# Reshaping an antibody against a cupin domain

A tyrosine in a loop near the target's C-terminus is the landmark of this site, touched by both chains of the starting antibody. The target is a cupin domain-containing protein from Pseudomonadota, and the binder is an antibody Fv.

Target: MERSDLIFTDDARVAIITMSAGEESPWHHHTHVAKNIVCLSGNIVLQYGLQKTRVSLSPGQIHPIPPRVIHKLINSEKEPSSYLLIQKGSYDFVPSD

Starting antibody: VH: QVQLVQSGAEVKKPGSSVKVSCKASGYTFTTFHTHWVRQAPGQGLEWIGYIYPGSDDTEYNQKFKDKATITADESTNTAYMELSSLRSEDTAVYYCARFGQVSGYWGQGTLVTVSS VL: DIQMTQSPSTLSASVGDRVTITCSASSSLEFVHWYQQKPGKAPKLLIYTTSNLKSGVPARFSGSGSGTEFTLTISSLQPDDFATYYCHQFQSPPTTFGQGTKVEVK

Co-folded model of the target and the binder:
């Protein structure tokens, strides 16, 4: 993943994330961070929650990810996809195996 | 301007308990984790645990879960750590800290000495 | 648990030397912080998010690395730089520090 930070403080991050073709994030959650994901180009798949609900985001579509909700981001396209990450709260990163 | 001010040094007997305070100022206490870190004489830094005061969520290093209790008082912007059943091996400097993506603020440390 | 292993544990150096300290993580990390600690004092943040100098830290300090390997460099050691240095990950509990690298006078 490539990351371009627009805002970066102790309790906020706004960044453009570019995912290569077929790239996936790990399953993870945050204890006190709220996220919003806005697709900018290509297509971003979000999987979230214990039921692993799957949502496909086209450019301009937004989806929230509340604190403590496990999630994974996927670019299933053959080309790069990008999204705007909006993060608010005290940072942590809790991987799920 | 972010400050963490800790209570003073303590000398304790084995088997007793101690409660160390950490008063926060210069930021919104309830929306950041407050961490506790131990440093035994001549040794490295060991994480004890944290509290998120806005929801009282805590996490503990497994090593310290039966030793330390972390609490917070939102009305006074103060975090506390109580150490129980003190032994000589608990002699250390105890720090409170606020860790963030672009920061690491520490209290001045509280020396707890456990001796007969 | 993510283990942080620093190398070396102790380093003897002279003023003017280039000093390099490495930190290896047992799992891939997004970033590390670097702290300096002098006797009787709380740790002081030098480098945040792997490579960013904290305000007021001299330009002779630099950080680099990614994944599991991270480096702190002092380009020309000064008398004020004799101290113990720690790498730190706080992304995943339990948050962990490297065991420390003491930089002492040769």
């Amino acid at each position: 993943m490539e990351r371009s930070d627009l805002i970066f403080t102790d309790d906020a991050r706004v960044a453009i994330i570019t995912m290569s073709a077929g790239e996936e994030s790990p399953w993870h959650h945050h204890t006190h961070v709220a996220k919003n994901i806005v697709c900018l180009s290509g297509n971003i798949v979000l999987q979230y929650g214990l039921q692993k609900t799957r949502v496909s985001l086209s450019p301009g579509q937004i989806h929230p990810i509340p604190p403590r909700v496990i999630h994974k981001l996927i670019n299933s396209e053959k080309e790069p996809s990008s999204y705007l990450l909006i993060q608010k709260g005290s940072y942590d990163f809790v991987p799920s195996d | 301007q972010v400050q963490l001010v800790q209570s003073g040094a303590e000398v304790k007997k084995p088997g007793s308990s101690v409660k160390v305070s950490c008063k926060a100022s210069g930021y919104t206490f309830t929306t950041f984790h407050t961490h506790w870190v131990r440093q035994a004489p001549g040794q490295g830094l060991e994480w004890i645990g944290y509290i998120y005061p806005g929801s009282d969520d805590t996490e503990y290093n497994q090593k310290f879960k039966d030793k330390a209790t972390i609490t917070a008082d939102e009305s006074t912007n103060t975090a506390y750590m109580e150490l129980s059943s003190l032994r000589s091996e608990d002699t250390a400097v105890y720090y409170c800290a606020r860790f963030g993506q672009v920061s690491g603020y520490w209290g001045q440390g509280t020396l707890v000495t456990v001796s007969s | 648990d993510i283990q942080m292993t620093q190398s070396p544990s102790t380093l003897s150096a002279s003023v003017g030397d280039r000093v390099t300290i490495t930190c290896s993580a047992s799992s891939s990390l997004e970033f590390v912080h670097w702290y300096q600690q002098k006797p009787g004092k709380a740790p002081k943040l030098l480098i945040y998010t792997t490579s960013n100098l904290k305000s007021g830290v001299p330009a002779r300090f630099s950080g680099s690395g990614s994944g599991t390997e991270f480096t702190l460099t002092i380009s020309s050691l000064q008398p004020d730089d004799f101290a113990t240095y720690y790498c730190h990950q706080f992304q995943s509990p339990p948050t962990t520090f490297g065991q420390g690298t003491k930089v002492e006078v040769k």

All structures are computed, and each change is judged by a model's prediction for the interface, not by experiment. Numbering is sequential along each chain. Antibody residues are marked HC (heavy chain) or LC (light chain), and unmarked residues are the target's. Each round modifies the running best and is compared with it.

## Round 1

HC Y50->V shrinks a CDR-H2 residue that grazes T31 and D92, while HC R98->S removes a CDR-H3 salt bridge to D10. The pair is predicted to destabilize the complex. No reliable pose emerges, so the lost charge pairing is only a plausible cause.

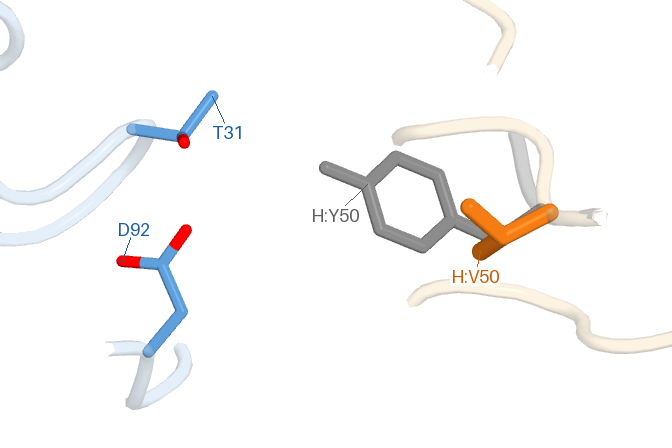
HC Y50->V near T31 and D92, with the old side chain gray, the new one orange and target residues blue. Each close-up shows one of several predicted models, with close polar atoms joined by dashes; only those that persist from model to model count as bonds in the text.

## Round 2

HC D57->P replaces a CDR-H2 aspartate that hydrogen-bonds to H32 and pairs with R68. HC Q101->I replaces a CDR-H3 glutamine that lies against F8 and Y91 and hydrogen-bonds to the T9 backbone. This is a far poorer predicted binder, and its placement is uncertain. Neither new side chain can hydrogen-bond, which may explain the loss.

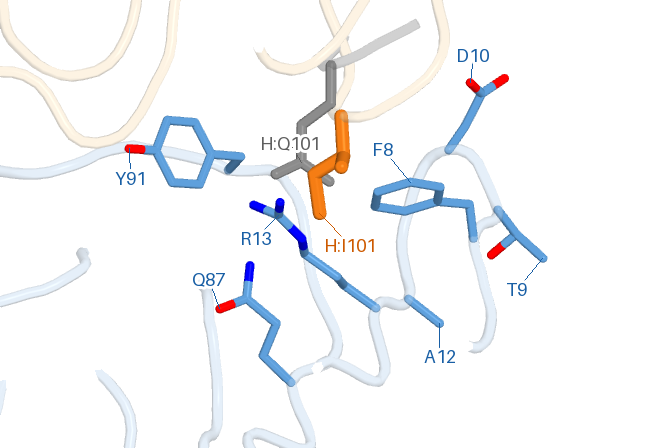
HC Q101->I among F8, T9, D10 and Y91.

## Round 3

In CDR-H1, HC T31->Y enlarges a residue that brushes S90, and HC F32->N removes a ring resting on D10 and D11. Together they are predicted to stabilize the complex and enter the running best. Both new residues only skim S90, while HC R98 now also packs against D10. These modest shifts do not clearly explain the gain.

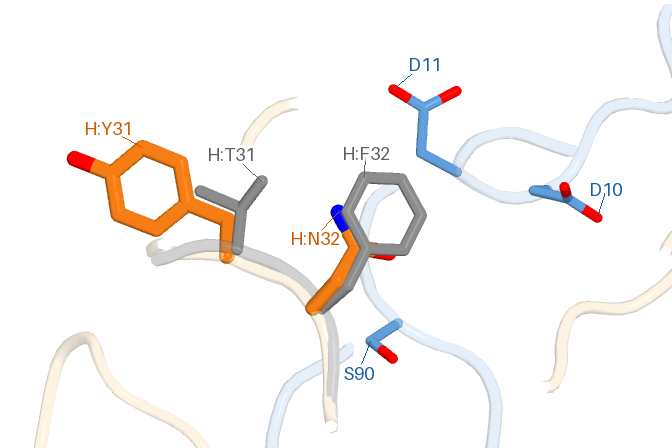
HC T31->Y and HC F32->N beside D10, D11 and S90.

## Round 4

HC Q101->W puts an indole where glutamine meets F8 and Y91 and bonds to T9 and D10. The replacement is predicted to destabilize the complex greatly. Tryptophan touches a broad patch (F8, D11, A12, R13, Q87 and Y91), but the hydrogen bonds to T9 and D10 disappear. Extra packing apparently cannot make up for them.

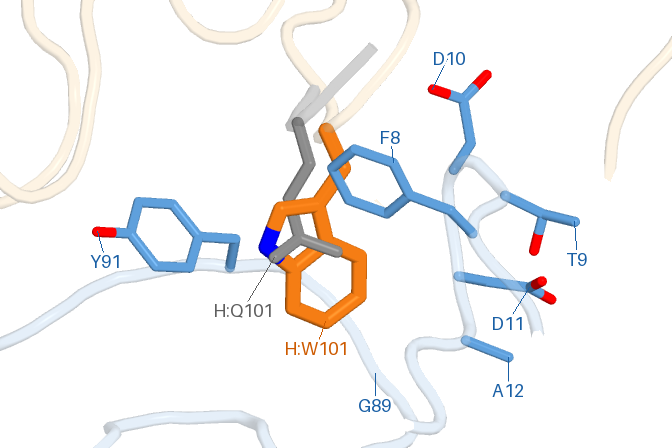
HC Q101->W surrounded by F8, T9, D10, D11, A12 and Y91.

## Round 5

HC Y52->N removes a CDR-H2 ring from H32. LC E30->N neutralizes a CDR-L1 glutamate that pairs with R3 and contacts Y91 and F93, and LC S92->W enlarges a CDR-L3 serine beside V94. The result is a much poorer predicted binder with no dependable pose. Lost packing, lost charge or crowding could each contribute.

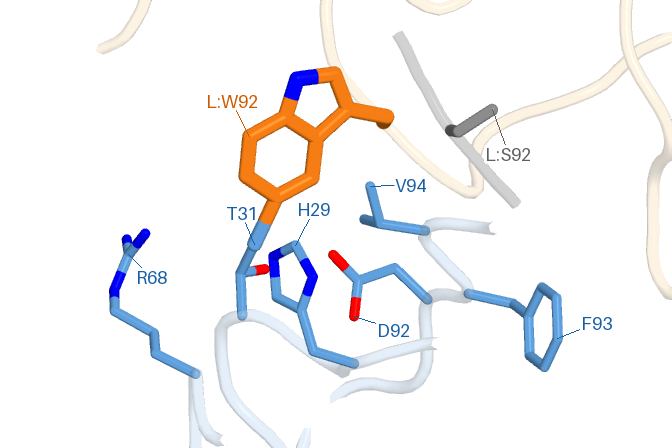
LC S92->W near D92, F93 and V94.

## Round 6

HC Y52->F drops the hydroxyl from the ring against H32, HC Q101->S shortens the side chain reaching T9, and LC F31->V takes a CDR-L1 ring off Y91. A large destabilization of the complex is predicted. The model cannot settle on a pose, though the smaller residues would be expected to leave Y91 less covered.

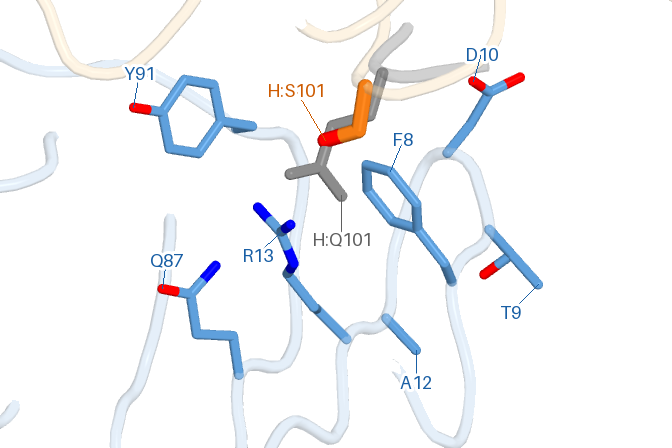
HC Q101->S with F8, T9, D10 and Y91.

## Round 7

HC D57->T changes only the aspartate that engages H32 and R68. The variant is a poorer predicted binder. Threonine keeps no consistent contact with the target, and LC F90 and LC Q91 stop packing against Y91. A neutral hydroxyl seems an inadequate substitute for a carboxylate facing arginine.

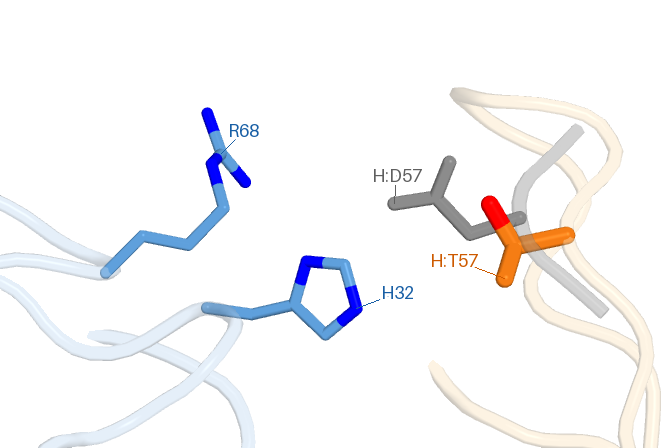
HC D57->T beside H32 and R68.

## Round 8

HC Q101->W again replaces the glutamine bonded to T9 and D10, now alongside LC E30->R, which reverses the charge paired with R3. This combination is predicted to destabilize the complex severely. Tryptophan again packs widely without those hydrogen bonds, and LC R30 puts positive charge near R3. Repulsion is plausible, but tryptophan alone already carries a large penalty.

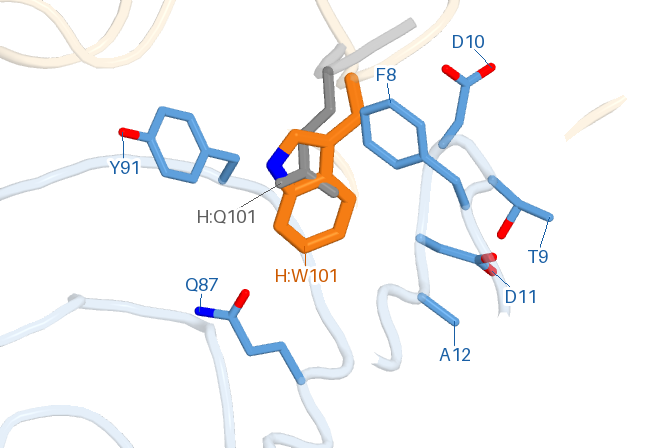
HC Q101->W among F8, T9, D10, Q87 and Y91.

## Round 9

HC Q101->N shortens the amide that reaches T9. HC V102->D puts an acid in place of a valine nestled against F8, T9 and D10. The design is a far poorer predicted binder and cannot be positioned with confidence. Asparagine may fall short, and aspartate may be repelled by D10.

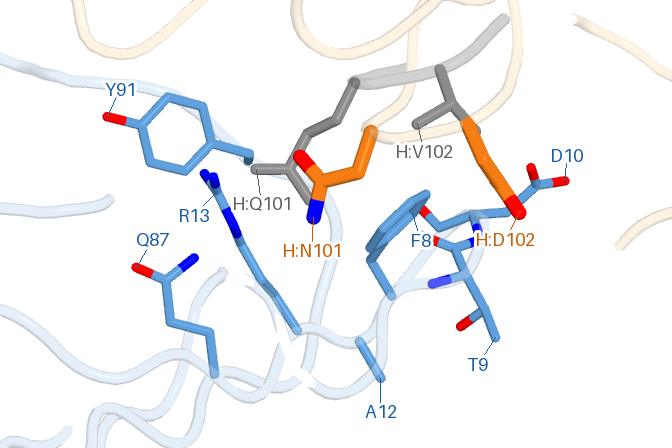
HC Q101->N and HC V102->D near F8, T9, D10 and Y91.

## Round 10

LC T49->V swaps a hydroxyl for a methyl on the CDR-L2 residue touching F8. The replacement is predicted to destabilize the complex. Valine still meets F8, while LC E30 loses its packing with F93. The contacts offer no clear explanation.

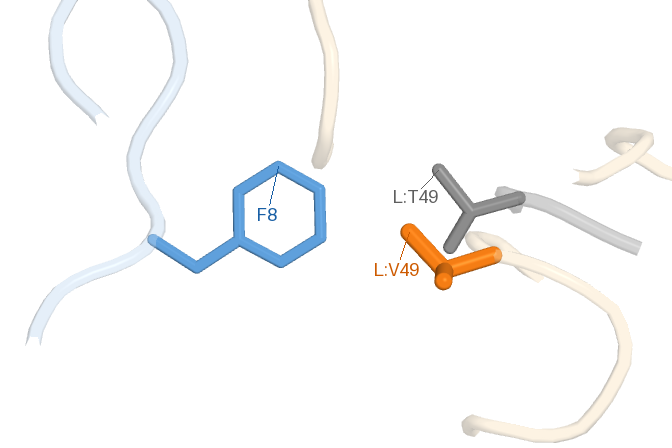
LC T49->V next to F8.

## Round 11

HC Q101->R lengthens and charges the residue that lies against F8 and Y91 and bonds to T9 and D10. This gives a better predicted binder, which becomes the running best. Arginine preserves those interactions, packs against T9 and adds a hydrogen bond to Q87, although HC V102 no longer packs against D10. Its flexible stem probably fits between the rings while its tip reaches further polar partners, something rigid tryptophan does not manage.

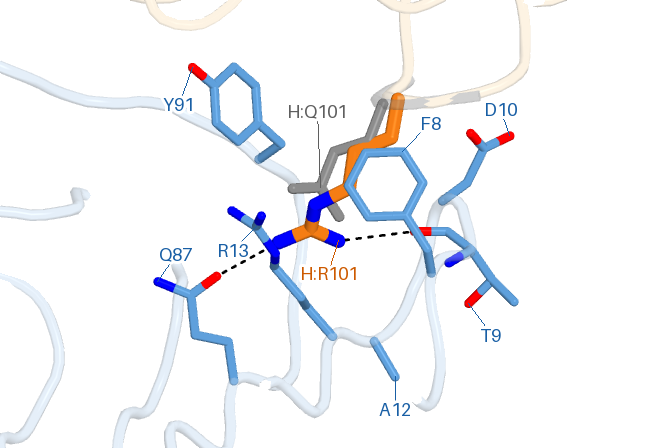
HC Q101->R with F8, T9, D10, Q87 and Y91.

## Round 12

HC G100->K adds a side chain to a CDR-H3 glycine just touching D10, and LC S92->Y enlarges the serine against V94. Their predicted effect is to destabilize the complex strongly. Lysine packs against D10 and pairs with D11, and tyrosine meets F93. LC E30 gains a salt bridge to R13 but loses its hold on Y91 and F93. The added bulk may disturb the fit more than the new charge pairs help.

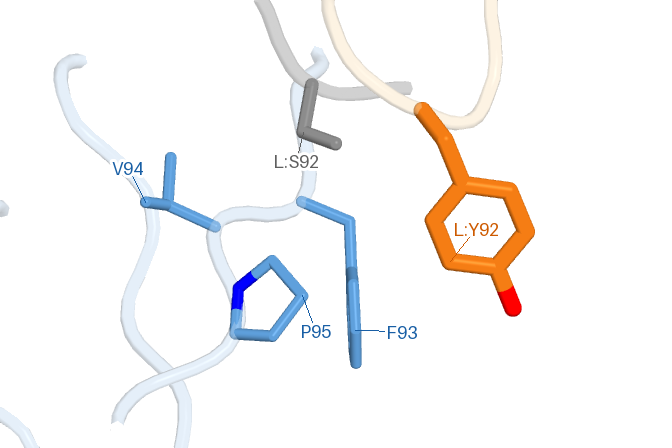
LC S92->Y near F93, V94 and P95.

## Round 13

LC F90->I exchanges a CDR-L3 ring against Y91 for a branched aliphatic group. A poorer predicted binder results. Isoleucine still touches Y91, but contacts to H32, F93 and V94 are lost elsewhere, and HC R101 moves toward A12 and the like-charged R13. The flat ring may seat the target better.

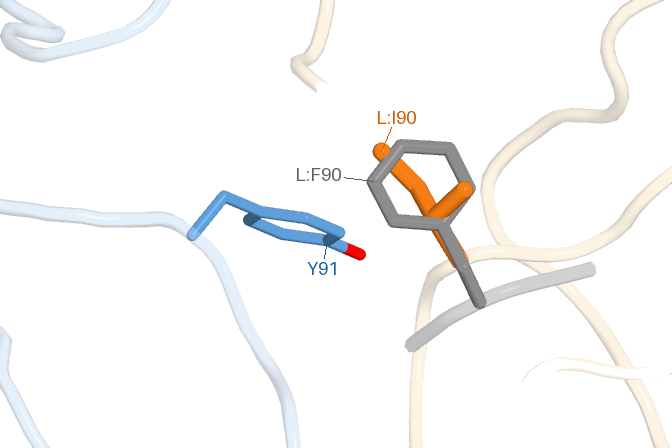
LC F90->I beside Y91.

## Round 14

HC N32->F restores the original ring where asparagine grazes D11 and S90. HC H33->R replaces a CDR-H1 histidine that hydrogen-bonds to H32 and S90, and LC S92->T adds a methyl beside V94. The set is predicted to stabilize the complex, so all three join the running best.

HC R33 keeps a hydrogen bond to H32, bonds to the S90 and Y91 backbones, and forms a salt bridge with D92. HC F32 rests on D10 and D11 again, LC T92 bonds to the F93 backbone, and HC Y31 gains a backbone hydrogen bond to S90. Arginine suits this acidic loop chemically, but its contribution cannot be separated from the others.

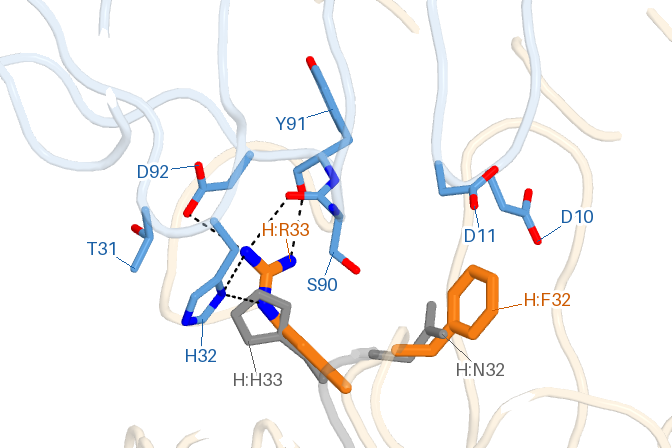
HC H33->R and HC N32->F with D10, D11, H32, S90, Y91 and D92.

## Round 15

HC G100->A adds just a methyl to the glycine skimming D10. The complex is predicted to be greatly destabilized. Alanine packs against D10, but the backbone hydrogen bonds from HC R101 to D10 and from HC Y31 to S90 vanish. As the lysine variant also suggests, this position may lack room for a side chain or need glycine's backbone freedom.

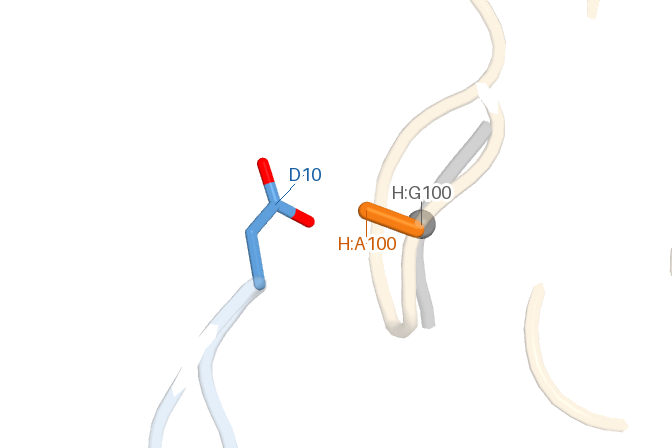
HC G100->A next to D10.

## Round 16

HC R101->E reverses the charge of the residue bonded to T9, D10, A12 and Q87. LC T49->S trims a contact with F8, and LC F90->W enlarges the ring against Y91. This is a much poorer predicted binder, lacking a trustworthy pose. Glutamate cannot donate arginine's side-chain hydrogen bonds, one possible cause among several.

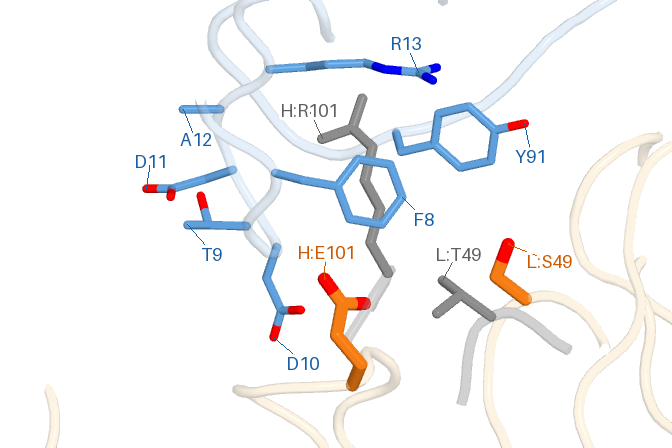
HC R101->E and LC T49->S, laid onto the earlier design's pose, near F8, T9, D10 and Y91.

## Round 17

HC F32->I replaces the ring on D10 and D11, HC R33->K changes the residue linking H32, S90, Y91 and D92, and HC V102->Y enlarges the valine against F8. Together they are predicted to destabilize the complex sharply, and the pose is unresolved. Lysine may not reproduce arginine's spread of hydrogen bonds, or tyrosine may crowd F8.

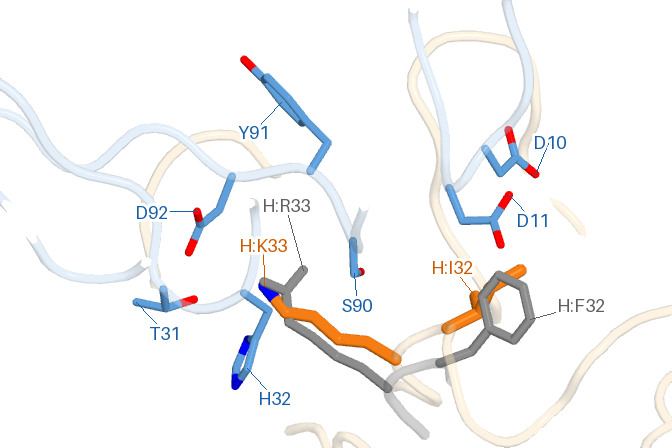
HC R33->K and HC F32->I near D10, D11, H32, S90 and D92.

## Round 18

HC T34->M in CDR-H1 and LC T95->F in CDR-L3 alter residues with no lasting target contact. LC Q91->E charges a glutamine that packs against Y91 and F93. The variant is a poorer predicted binder. Methionine makes no steady contact, phenylalanine reaches D92, and glutamate keeps only the backbone hydrogen bond to F93. LC E30 and LC F31 also let go of Y91, so weaker engagement of that ring may be responsible.

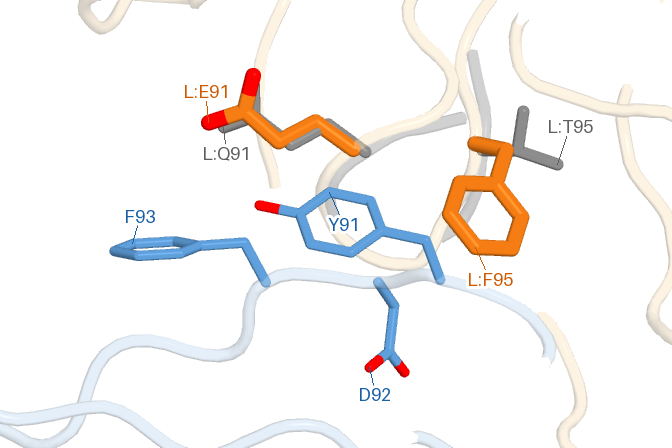
LC Q91->E and LC T95->F beside Y91, D92 and F93.

## The resulting design

The overall best comes from round 14 and carries HC T31->Y, HC H33->R, HC Q101->R and LC S92->T. It is a far better predicted binder than the start, with moderate confidence in the modelled interface.

Final antibody: VH: QVQLVQSGAEVKKPGSSVKVSCKASGYTFTYFRTHWVRQAPGQGLEWIGYIYPGSDDTEYNQKFKDKATITADESTNTAYMELSSLRSEDTAVYYCARFGRVSGYWGQGTLVTVSS VL: DIQMTQSPSTLSASVGDRVTITCSASSSLEFVHWYQQKPGKAPKLLIYTTSNLKSGVPARFSGSGSGTEFTLTISSLQPDDFATYYCHQFQTPPTTFGQGTKVEVK

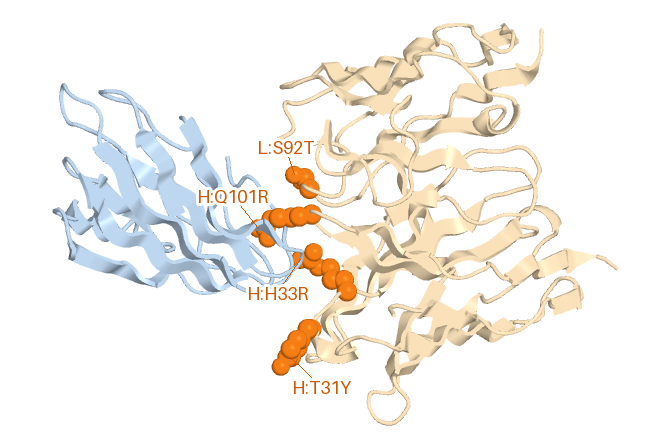
The whole final complex, with the target pale blue, the antibody pale orange and side chains that differ from the start as orange spheres.

## What this target wants

The predictions favor a long, flexible hydrogen-bond donor at HC 101, with arginine the best tried, lying against F8 and Y91 while reaching the T9 backbone and Q87. They also favor glycine at HC 100, aspartate at HC 57 facing H32 and R68, threonine at LC 49 against F8, and phenylalanine at LC 90 against Y91. Each preference rests on a single replacement tested alone.

Support from combined replacements is less direct. It points to arginine at HC 33 for D92 and the neighboring backbone, arginine at HC 98 for D10, and valine at HC 102 against F8. On the light chain, it suggests keeping LC E30, LC F31 and LC Q91 around Y91, with the glutamate near a target arginine (R13 in the final model), and a small hydroxyl-bearing residue at LC 92.

The predictions disfavor bulk that displaces hydrogen bonds to T9 and D10, and probably also acids at HC 101 or HC 102. A larger contact patch is no advantage here if it costs those polar anchors.